# Side-chain swaps in a nanobody against an Algoriphagus putative endonuclease

The target is a putative endonuclease from Algoriphagus.

Target sequence: MAALYVLFSEKLNKYYVGACTNLERRLYEHDIGHSKFTSTGIPWILVYQETFDDLQAAKRRESQIKKMKSRKYIEVLISSVQ

Starting nanobody, numbered sequentially along the chain: QVQLQESGGGLVQAGGSLRLSCAASGSSFRIYAAGWYRQAPGKEREFVAAILGNGETYYRDSVKGRFTISRDNAKNTVYLQMNSLKPEDTAVYYCAALVRISGRFGLYWGQGTQVTVSS

Computed backbone of the complex, before any changes:
Amino acid sequence: MAALYVLFSEKLNKYYVGACTNLERRLYEHDIGHSKFTSTGIPWILVYQETFDDLQAAKRRESQIKKMKSRKYIEVLISSVQ
Amino acid sequence: QVQLQESGGGLVQAGGSLRLSCAASGSSFRIYAAGWYRQAPGKEREFVAAILGNGETYYRDSVKGRFTISRDNAKNTVYLQMNSLKPEDTAVYYCAALVRISGRFGLYWGQGTQVTVSS
């Protein structure tokens, strides 16, 4: 199991998009500043997630979302009710 | 202008239960994601539980099966039902919510509520 996830930082007013196999551990790593990409924006909150069978699928989804380079696109995903 | 108010914290014996509430108030808004975070003295803030816009929930492993996050959209309130409490659950619990006001997203935090679990 793997996840595509989106975090939000109030401090930076920014979203972060990531993919991982262990979301609890990844959230912990973000919170203690062990990720250089997110350490300046602590605390981060989880605002969106999609689950995948494997990490490769989650990373493809991550890349797809990042290629949009669009805050509005991320906010459309967060607003979607399934 | 949204304010989050936690309530329901207190002192409880190990094995007991508490229900935390996080009531959101303010101008017309909708909650899209919310979560509970906690911080014990001398430790870093840690994730506890989240409820997302699609209704999906996620929990840290150490609370899975004991804690339940839920929300009541009509009351703009997020809950954390905490059962089988342990001394290591002792912390200040904070709620956070991503809300939409007039088409813009904003993140708000509560002030925190103390939960103390005695052995």
């Amino acid at each position: 199991m793997a996840a595509l996830y989106v975090l939000f930082s109030e401090k930076l007013n920014k979203y972060y998009v990531g993919a991982c196999t262990n979301l609890e551990r990844r959230l912990y790593e973000h919170d203690i500043g062990h990720s250089k990409f997110t350490s300046t924006g602590i605390p981060w909150i989880l605002v969106y997630q999609e689950t995948f069978d494997d990490l490769q699928a989650a990373k493809r989804r991550e890349s797809q979302i990042k290629k949009m380079k669009s805050r509005k696109y991320i906010e459309v995903l967060i607003s979607s009710v399934q | 202008q949204v304010q989050l108010q936690e309530s329901g914290g207190g002192l409880v014996q190990a094995g007991g239960s508490l229900r935390l509430s996080c009531a959101a108030s303010g101008s017309s808004f909708r909650i899209y994601a919310a979560g509970w975070y906690r911080q014990a003295p001398g430790k870093e803030r840690e994730f506890v539980a989240a409820i997302l816009g699609n209704g999906e929930t996620y929990y840290r492993d150490s609370v899975k099966g004991r804690f339940t996050i839920s929300r009541d959209n009509a009351k703009n309130t997020v809950y954390l039902q905490m059962n089988s409490l342990k001394p290591e659950d002792t912390a200040v619990y904070y709620c956070a919510a991503l809300v939409r006001i007039s088409g813009r997203f904003g993140l708000y935090w509560g002030q925190g509520t103390q939960v103390t679990v005695s052995s």

The structures and binding changes described here are computed predictions, not measurements.

## Leu98 to Phe

How does the Leu98 to Phe mutant stack up against the starting nanobody on binding?

Prediction: Far ahead of it.

In the binder's CDR3 loop, Leu98 rests against the target's Phe8, Val47 and Ile78. Phenylalanine keeps those partners and also reaches target Tyr15, so the larger ring probably fills this hydrophobic patch more completely. Hydrogen bonds elsewhere rearrange, with new ones from binder Arg30 to the backbone of target Gln82 and from the backbone of binder Tyr59 to target Glu24. This mutant becomes the working design.

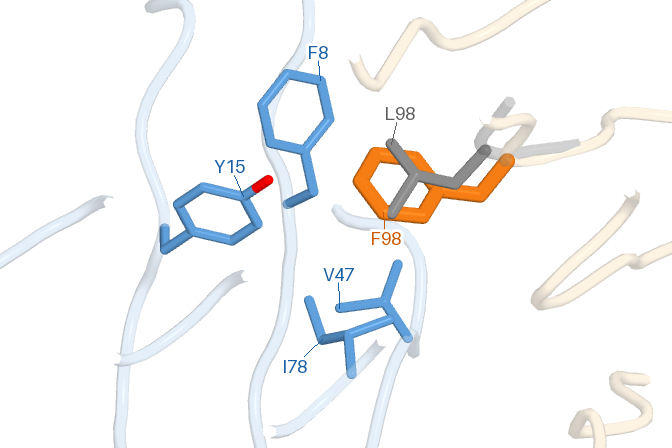
Leu98 to Phe, with the old side chain gray, the new one orange, and target Phe8, Tyr15, Val47 and Ile78 blue. Dashes in these pictures mark polar contacts in a single prediction; a bond that most other predictions lack is treated as absent in the text.

## Tyr58 to Asn

What is the verdict on Tyr58 to Asn: tighter, looser or the same binding?

Prediction: About the same.

Tyr58, in CDR2, lies across the target's Leu23, Glu24, Leu46 and Gln49. Asparagine gives up that packing and forms a hydrogen bond with Gln49, which may offset the loss of the ring. The working design keeps tyrosine.

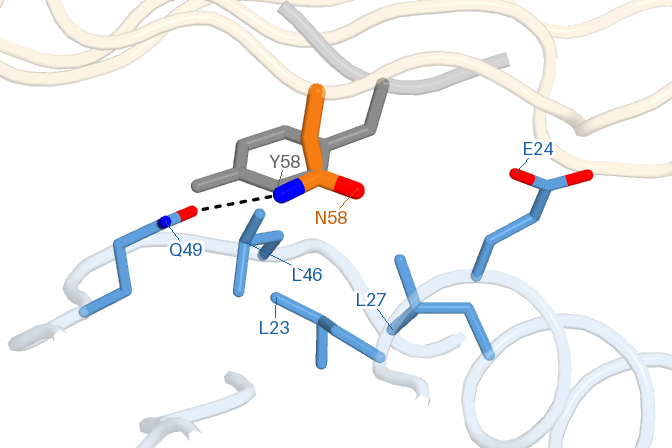
Tyr58 to Asn beside target Leu23, Glu24, Leu27, Leu46 and Gln49.

## Leu107 to Trp

How would Leu107 to Trp change the interaction with the target?

Prediction: It would weaken it.

Leu107, in CDR3, touches the target's Phe8, Glu10 and Ile45. Tryptophan spreads further, onto target Ser9, Pro43 and Trp44, while the binder's Tyr37 and Trp109 lose touch with Ile45. The double ring may be too bulky to settle comfortably here, even though it touches more of the target. Leucine stays.

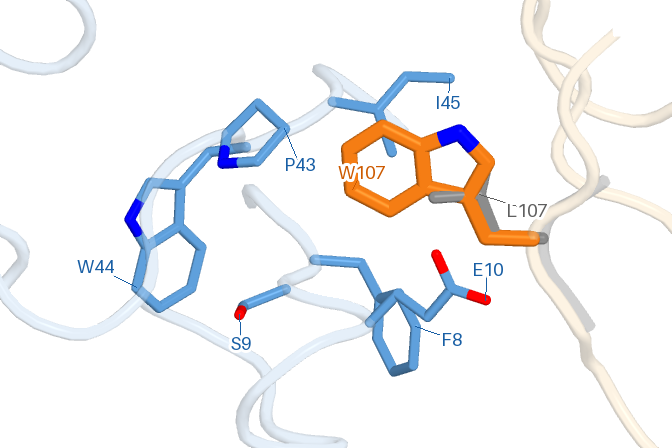
Leu107 to Trp among target Phe8, Ser9, Glu10, Pro43, Trp44 and Ile45.

## Arg30 to Ser

After Arg30 to Ser, how does the binder compare with the working design?

Prediction: It binds comparably.

Arg30, in CDR1, leans on Gln82 at the end of the target chain and hydrogen-bonds to its backbone. The much shorter serine makes no lasting contact with the target, which suggests that this link is worth little. The swap is not kept.

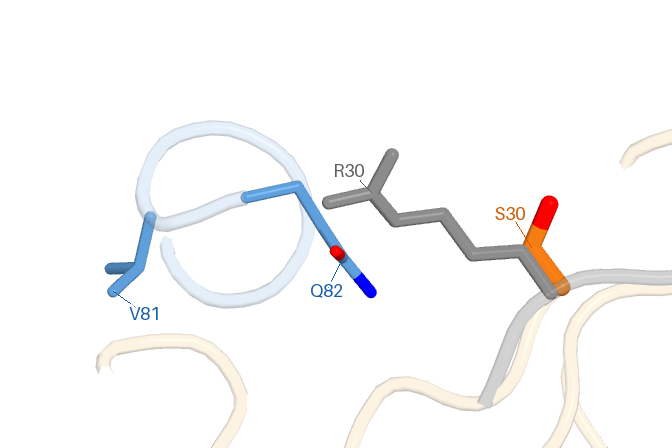
Arg30 to Ser near target Val81 and Gln82.

## Phe98 to Tyr

Where does the Phe98 to Tyr mutant stand against the working design on binding?

Prediction: Behind it.

Tyrosine keeps the ring's contacts with target Phe8, Tyr15, Val47 and Ile78 and adds a hydrogen bond to Tyr15, while binder Arg30 loses its bond to target Gln82. One plausible reading is that burying a hydroxyl in this greasy patch costs more than the new bond repays. Phenylalanine stays.

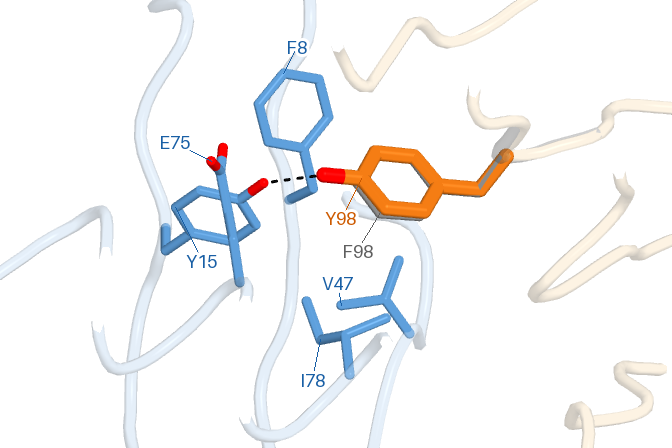
Phe98 to Tyr with target Phe8, Tyr15, Val47, Glu75 and Ile78.

## Arg30 to Tyr

Does Arg30 to Tyr make binding tighter, looser or no different?

Prediction: No real difference.

Tyrosine at this CDR1 position still rests against target Gln82, but it lacks arginine's hydrogen bond to the backbone. As with serine, the bond appears dispensable, perhaps because a chain end is a flexible thing to hold. The working design is unchanged.

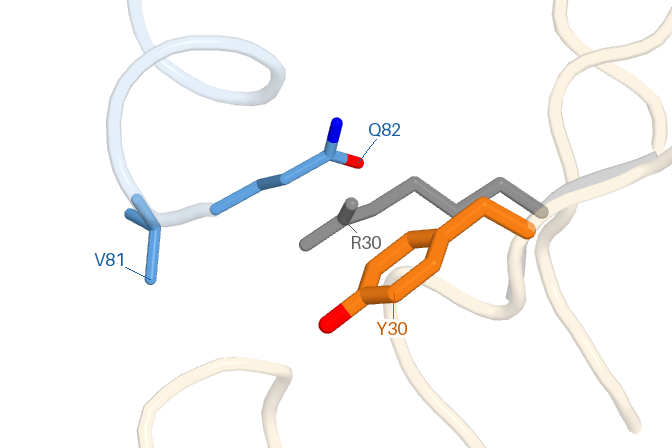
Arg30 to Tyr beside target Val81 and Gln82.

## Arg100 to Lys

What would Arg100 to Lys do to the interaction with the target?

Prediction: It would strengthen it.

Arg100, in CDR3, hydrogen-bonds to target Ser79. Lysine keeps both that bond and the positive charge, and the only other change is that binder Arg30 lets go of the backbone of target Gln82. The contacts do not explain the gain. Lys100 joins Phe98 in the working design.

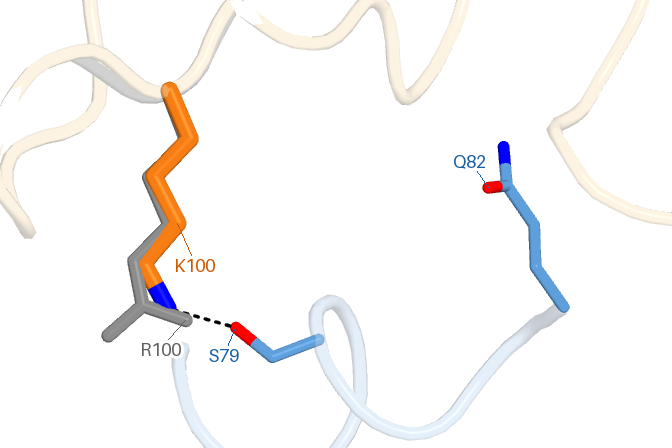
Arg100 to Lys with target Ser79 and Gln82.

## Leu107 to Asp

Following Leu107 to Asp, how well does the nanobody bind relative to the working design?

Prediction: It binds far worse.

Aspartate still touches target Phe8 and Ile45, as leucine does, and gains a backbone hydrogen bond with target Glu10. But it also puts a negative charge close to Glu10's own. Repulsion, together with the cost of pressing a charge against hydrophobic side chains, is the likely cause. Contacts shift further away too, with binder Tyr58 leaving target Leu46. The swap is dropped.

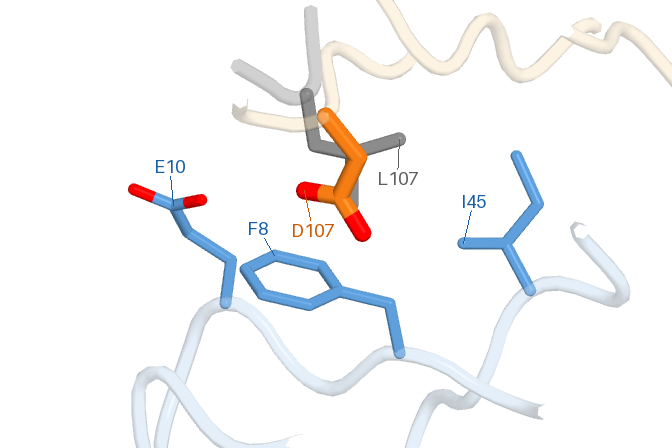
Leu107 to Asp with target Phe8, Glu10 and Ile45.

## Gly53 to Asn

How does the Gly53 to Asn mutant measure up to the working design on binding?

Prediction: Roughly level.

Gly53, in CDR2, only grazes the target's Val81 and Gln82. Asparagine settles against Val81 and hydrogen-bonds to its backbone. A bond near the chain end may simply replace one with water, for little net gain. Glycine stays.

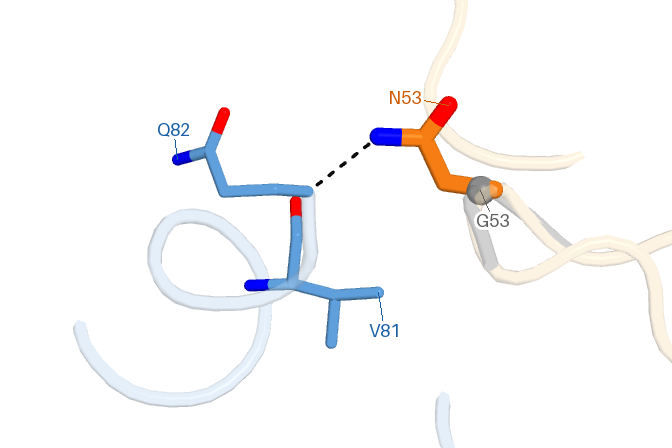
Gly53 to Asn near target Val81 and Gln82.

## Arg30 to Gln

Tighter, looser or the same: what does Arg30 to Gln do to binding?

Prediction: Much the same.

In the current working design, Arg30 both touches and hydrogen-bonds to target Gln82. Glutamine retains a hydrogen bond without the packing or the positive charge, so neither seems important here. Arginine remains in place.

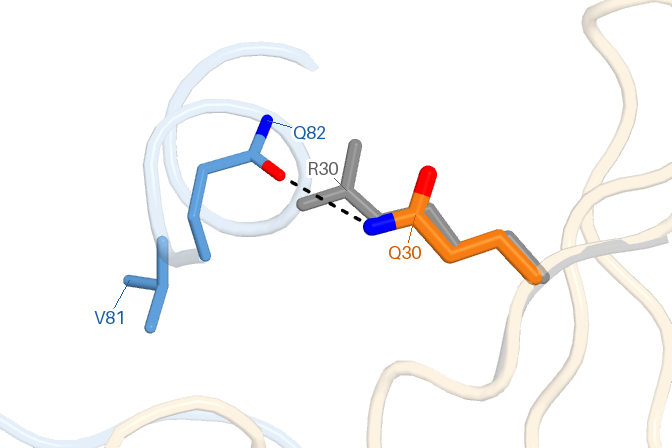
Arg30 to Gln with target Val81 and Gln82.

## Gly53 to Pro

How would Gly53 to Pro affect the interaction with the target?

Prediction: It likely wouldn't change it.

Proline makes fuller contact with target Val81 than glycine does, but the neighboring binder residue, Asn54, loses its own contact with Val81. Binder Tyr58 also shifts from target Gln49 to Leu27. These look like even trades, and the swap is not carried forward.

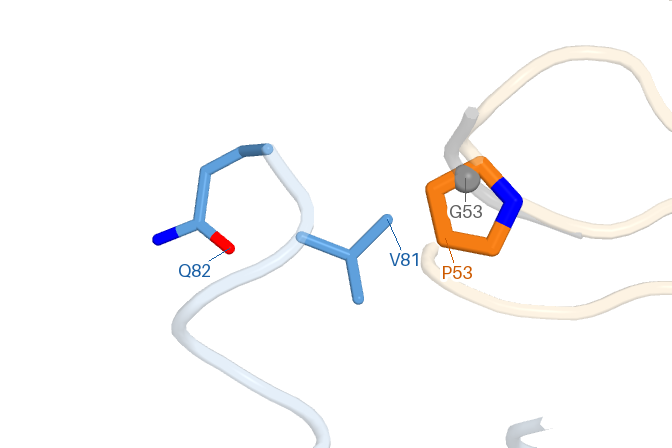
Gly53 to Pro beside target Val81 and Gln82.

## Glu56 to Pro

With Glu56 swapped to Pro, how does binding compare with that of the working design?

Prediction: The mutant binds better.

Glu56, in CDR2, hydrogen-bonds to target Gln49, which proline merely brushes. Elsewhere, binder Phe47 gains contact with target Asp31, and binder Tyr58 moves from Gln49 to target Leu27. The same shifts accompany Gly53 to Pro without benefit, so they are unlikely to be the whole story. Proline may stiffen the loop in a useful shape, or shedding the negative charge may help. Pro56 enters the working design alongside Phe98 and Lys100.

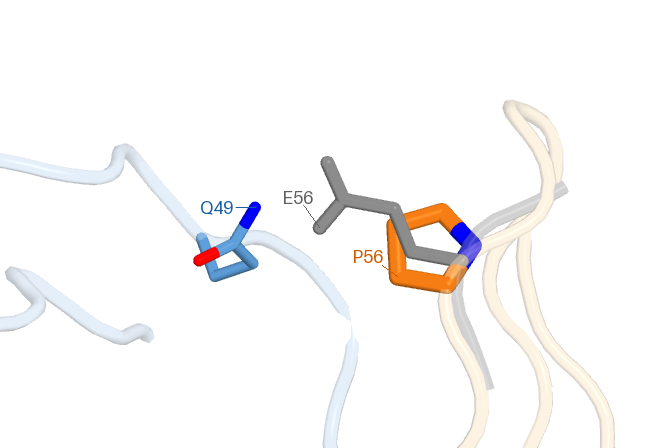
Glu56 to Pro next to target Gln49.

## Leu107 to Phe

How does the Leu107 to Phe mutant fare against the working design on binding?

Prediction: About level with it.

Phenylalanine meets the same target residues as leucine: Phe8, Glu10 and Ile45. Binder Tyr37 and Trp109 lose contact with Ile45, just as they do with tryptophan at 107, so that loss alone cannot account for tryptophan's setback. The site seems to accept a single ring more readily than a double one. Leucine is retained.

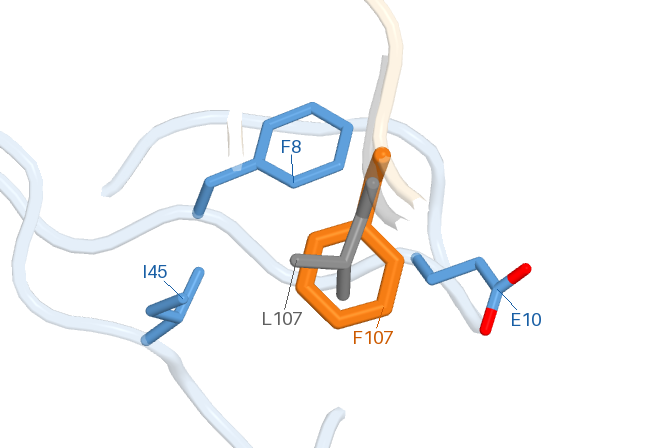
Leu107 to Phe among target Phe8, Glu10 and Ile45.

## Tyr58 to Asn, with Pro56 and Lys100 in place

What is the verdict on Tyr58 to Asn in this background: tighter, looser or the same?

Prediction: Essentially the same.

Tyr58 now covers the target's Leu23, Glu24, Leu27 and Leu46. Asparagine holds on to all but Leu46 and again hydrogen-bonds to target Gln49, which binder Pro56 now also rests against. The polar contact may once more make up for the smaller surface. Tyrosine stays.

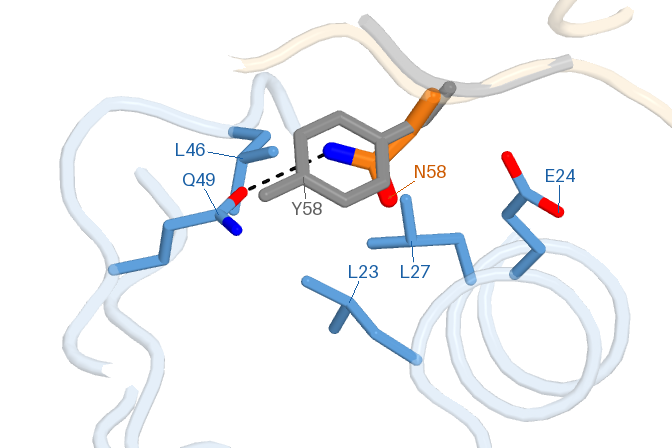
Tyr58 to Asn with target Leu23, Glu24, Leu27, Leu46 and Gln49.

## Phe105 to Leu

How would Phe105 to Leu alter the interaction with the target?

Prediction: It would weaken it.

Phe105, in CDR3, lies against Glu75 and Ile78 on a target helix. Leucine touches the same residues, so a change of partners does not explain the drop. The broad, flat ring may cover the helix better than a smaller, branched side chain can. The working design keeps phenylalanine.

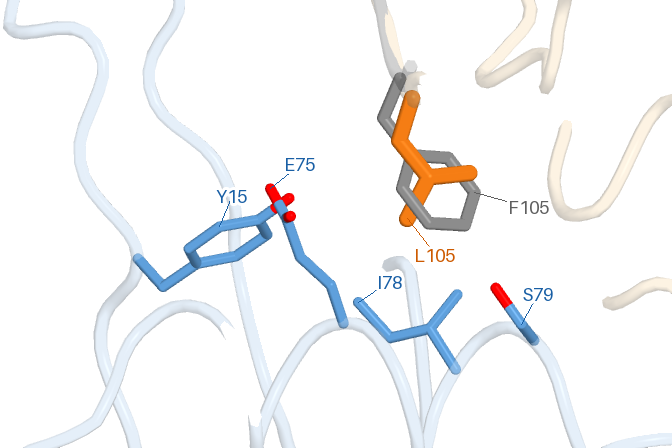
Phe105 to Leu beside target Tyr15, Glu75, Ile78 and Ser79.

## Ala34 to Ser

After Ala34 to Ser, how does the nanobody's binding compare with the working design's?

Prediction: It is comparable.

Neither alanine nor serine at this CDR1 position makes a persistent contact with the target, and the rest of the interface is undisturbed. The added hydroxyl appears to be tolerated but has nothing on the target to engage. Alanine stays.

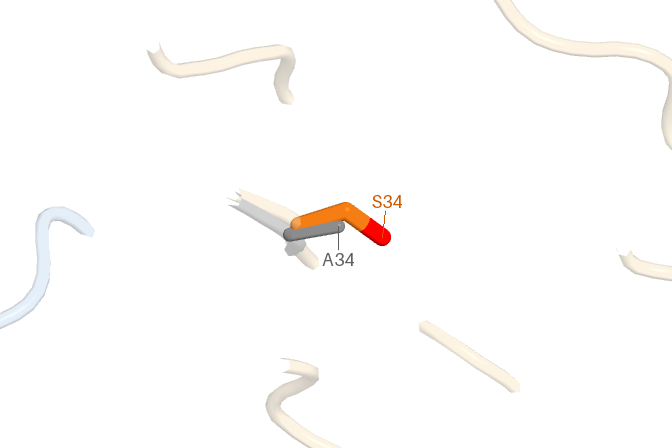
Ala34 to Ser, with no target residue close enough to be drawn.

## Lys100 to Thr

How does the Lys100 to Thr mutant stack up against the working design on binding?

Prediction: It falls behind.

Lysine's hydrogen bond to target Ser79 disappears, and threonine finds no stable contact to replace it. Both arginine and lysine span this gap, so threonine is probably too short, though losing the positive charge could matter as well. Lysine is kept.

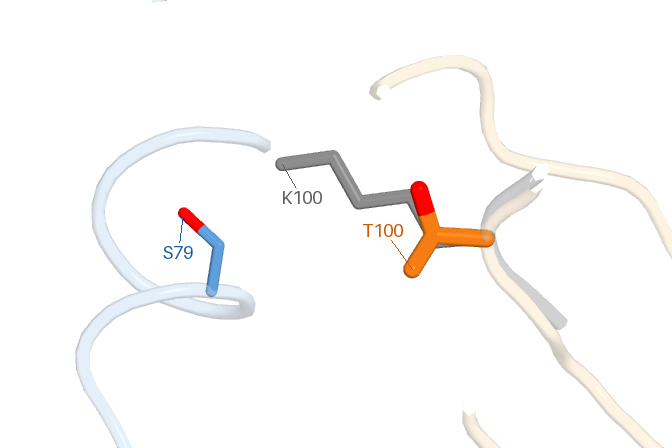
Lys100 to Thr near target Ser79.

## Tyr58 to Ser

Is binding tighter, looser or the same after Tyr58 to Ser?

Prediction: Much looser.

Serine gives up tyrosine's packing against target Leu23, Glu24, Leu27 and Leu46 for a hydrogen bond to target Gln49. The first asparagine mutant makes a similar trade without penalty, so lost packing is at most a partial explanation. With serine, however, the backbone of binder Tyr59 also loses its bond to target Glu24, and binder Phe47 no longer presses against target Asp31. This wider loosening may be what sets it apart. Tyrosine stays.

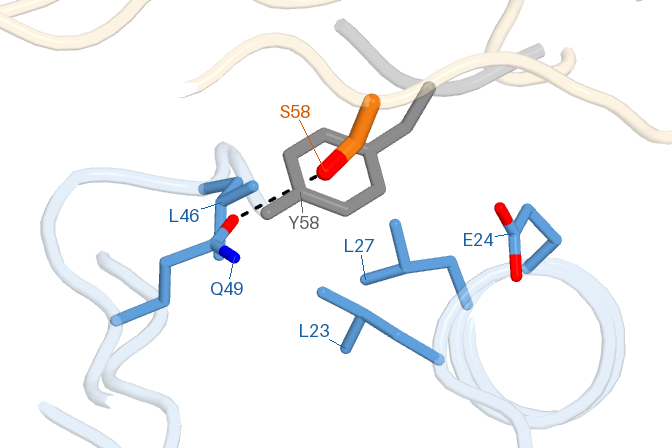
Tyr58 to Ser among target Leu23, Glu24, Leu27, Leu46 and Gln49.

## The resulting design: Glu56 to Pro, Leu98 to Phe and Arg100 to Lys

The best design overall combines these three swaps and is predicted to bind far better than the starting nanobody, with a confidently modelled interface.

Final sequence: QVQLQESGGGLVQAGGSLRLSCAASGSSFRIYAAGWYRQAPGKEREFVAAILGNGPTYYRDSVKGRFTISRDNAKNTVYLQMNSLKPEDTAVYYCAAFVKISGRFGLYWGQGTQVTVSS

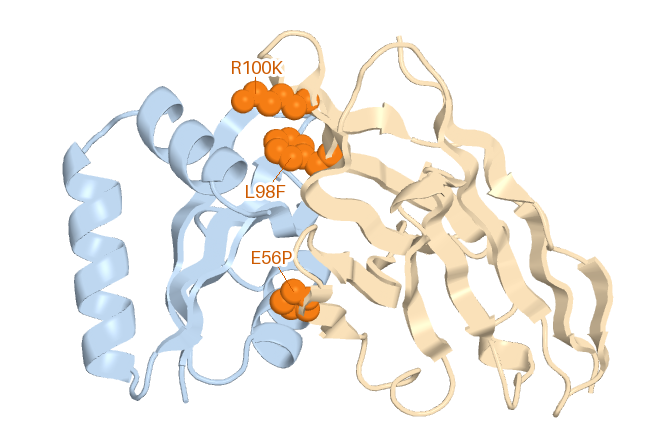
The whole final complex, with the target pale blue, the binder pale orange, and the changed side chains Pro56, Phe98 and Lys100 as orange spheres.

## What this target wants from a binder

The predictions favor a hydrophobic core supplied by CDR3. Phenylalanine at binder position 98 suits the target patch of Phe8, Tyr15, Val47 and Ile78 better than leucine or tyrosine does, and phenylalanine at 105 beats leucine against the target helix. Position 107 takes leucine or phenylalanine next to target Phe8 and Ile45. Binder Tyr37, Phe47, Leu52 and Trp109 also line the modelled interface, though no swap tests them.

Around that core, the predictions favor a long, positively charged side chain at 100 that reaches target Ser79, preferably lysine. They also favor proline over glutamate at 56, and either tyrosine or asparagine at 58. Swaps at 30 and 53, which face the end of the target chain, make little difference, as does serine at 34.

The choices to avoid are a negative charge or tryptophan's bulk at 107, a ring hydroxyl at 98, threonine at 100 and serine at 58. On this surface, an extra hydrogen bond does not by itself improve predicted binding, and a well-sized nonpolar side chain in the core appears to count for more.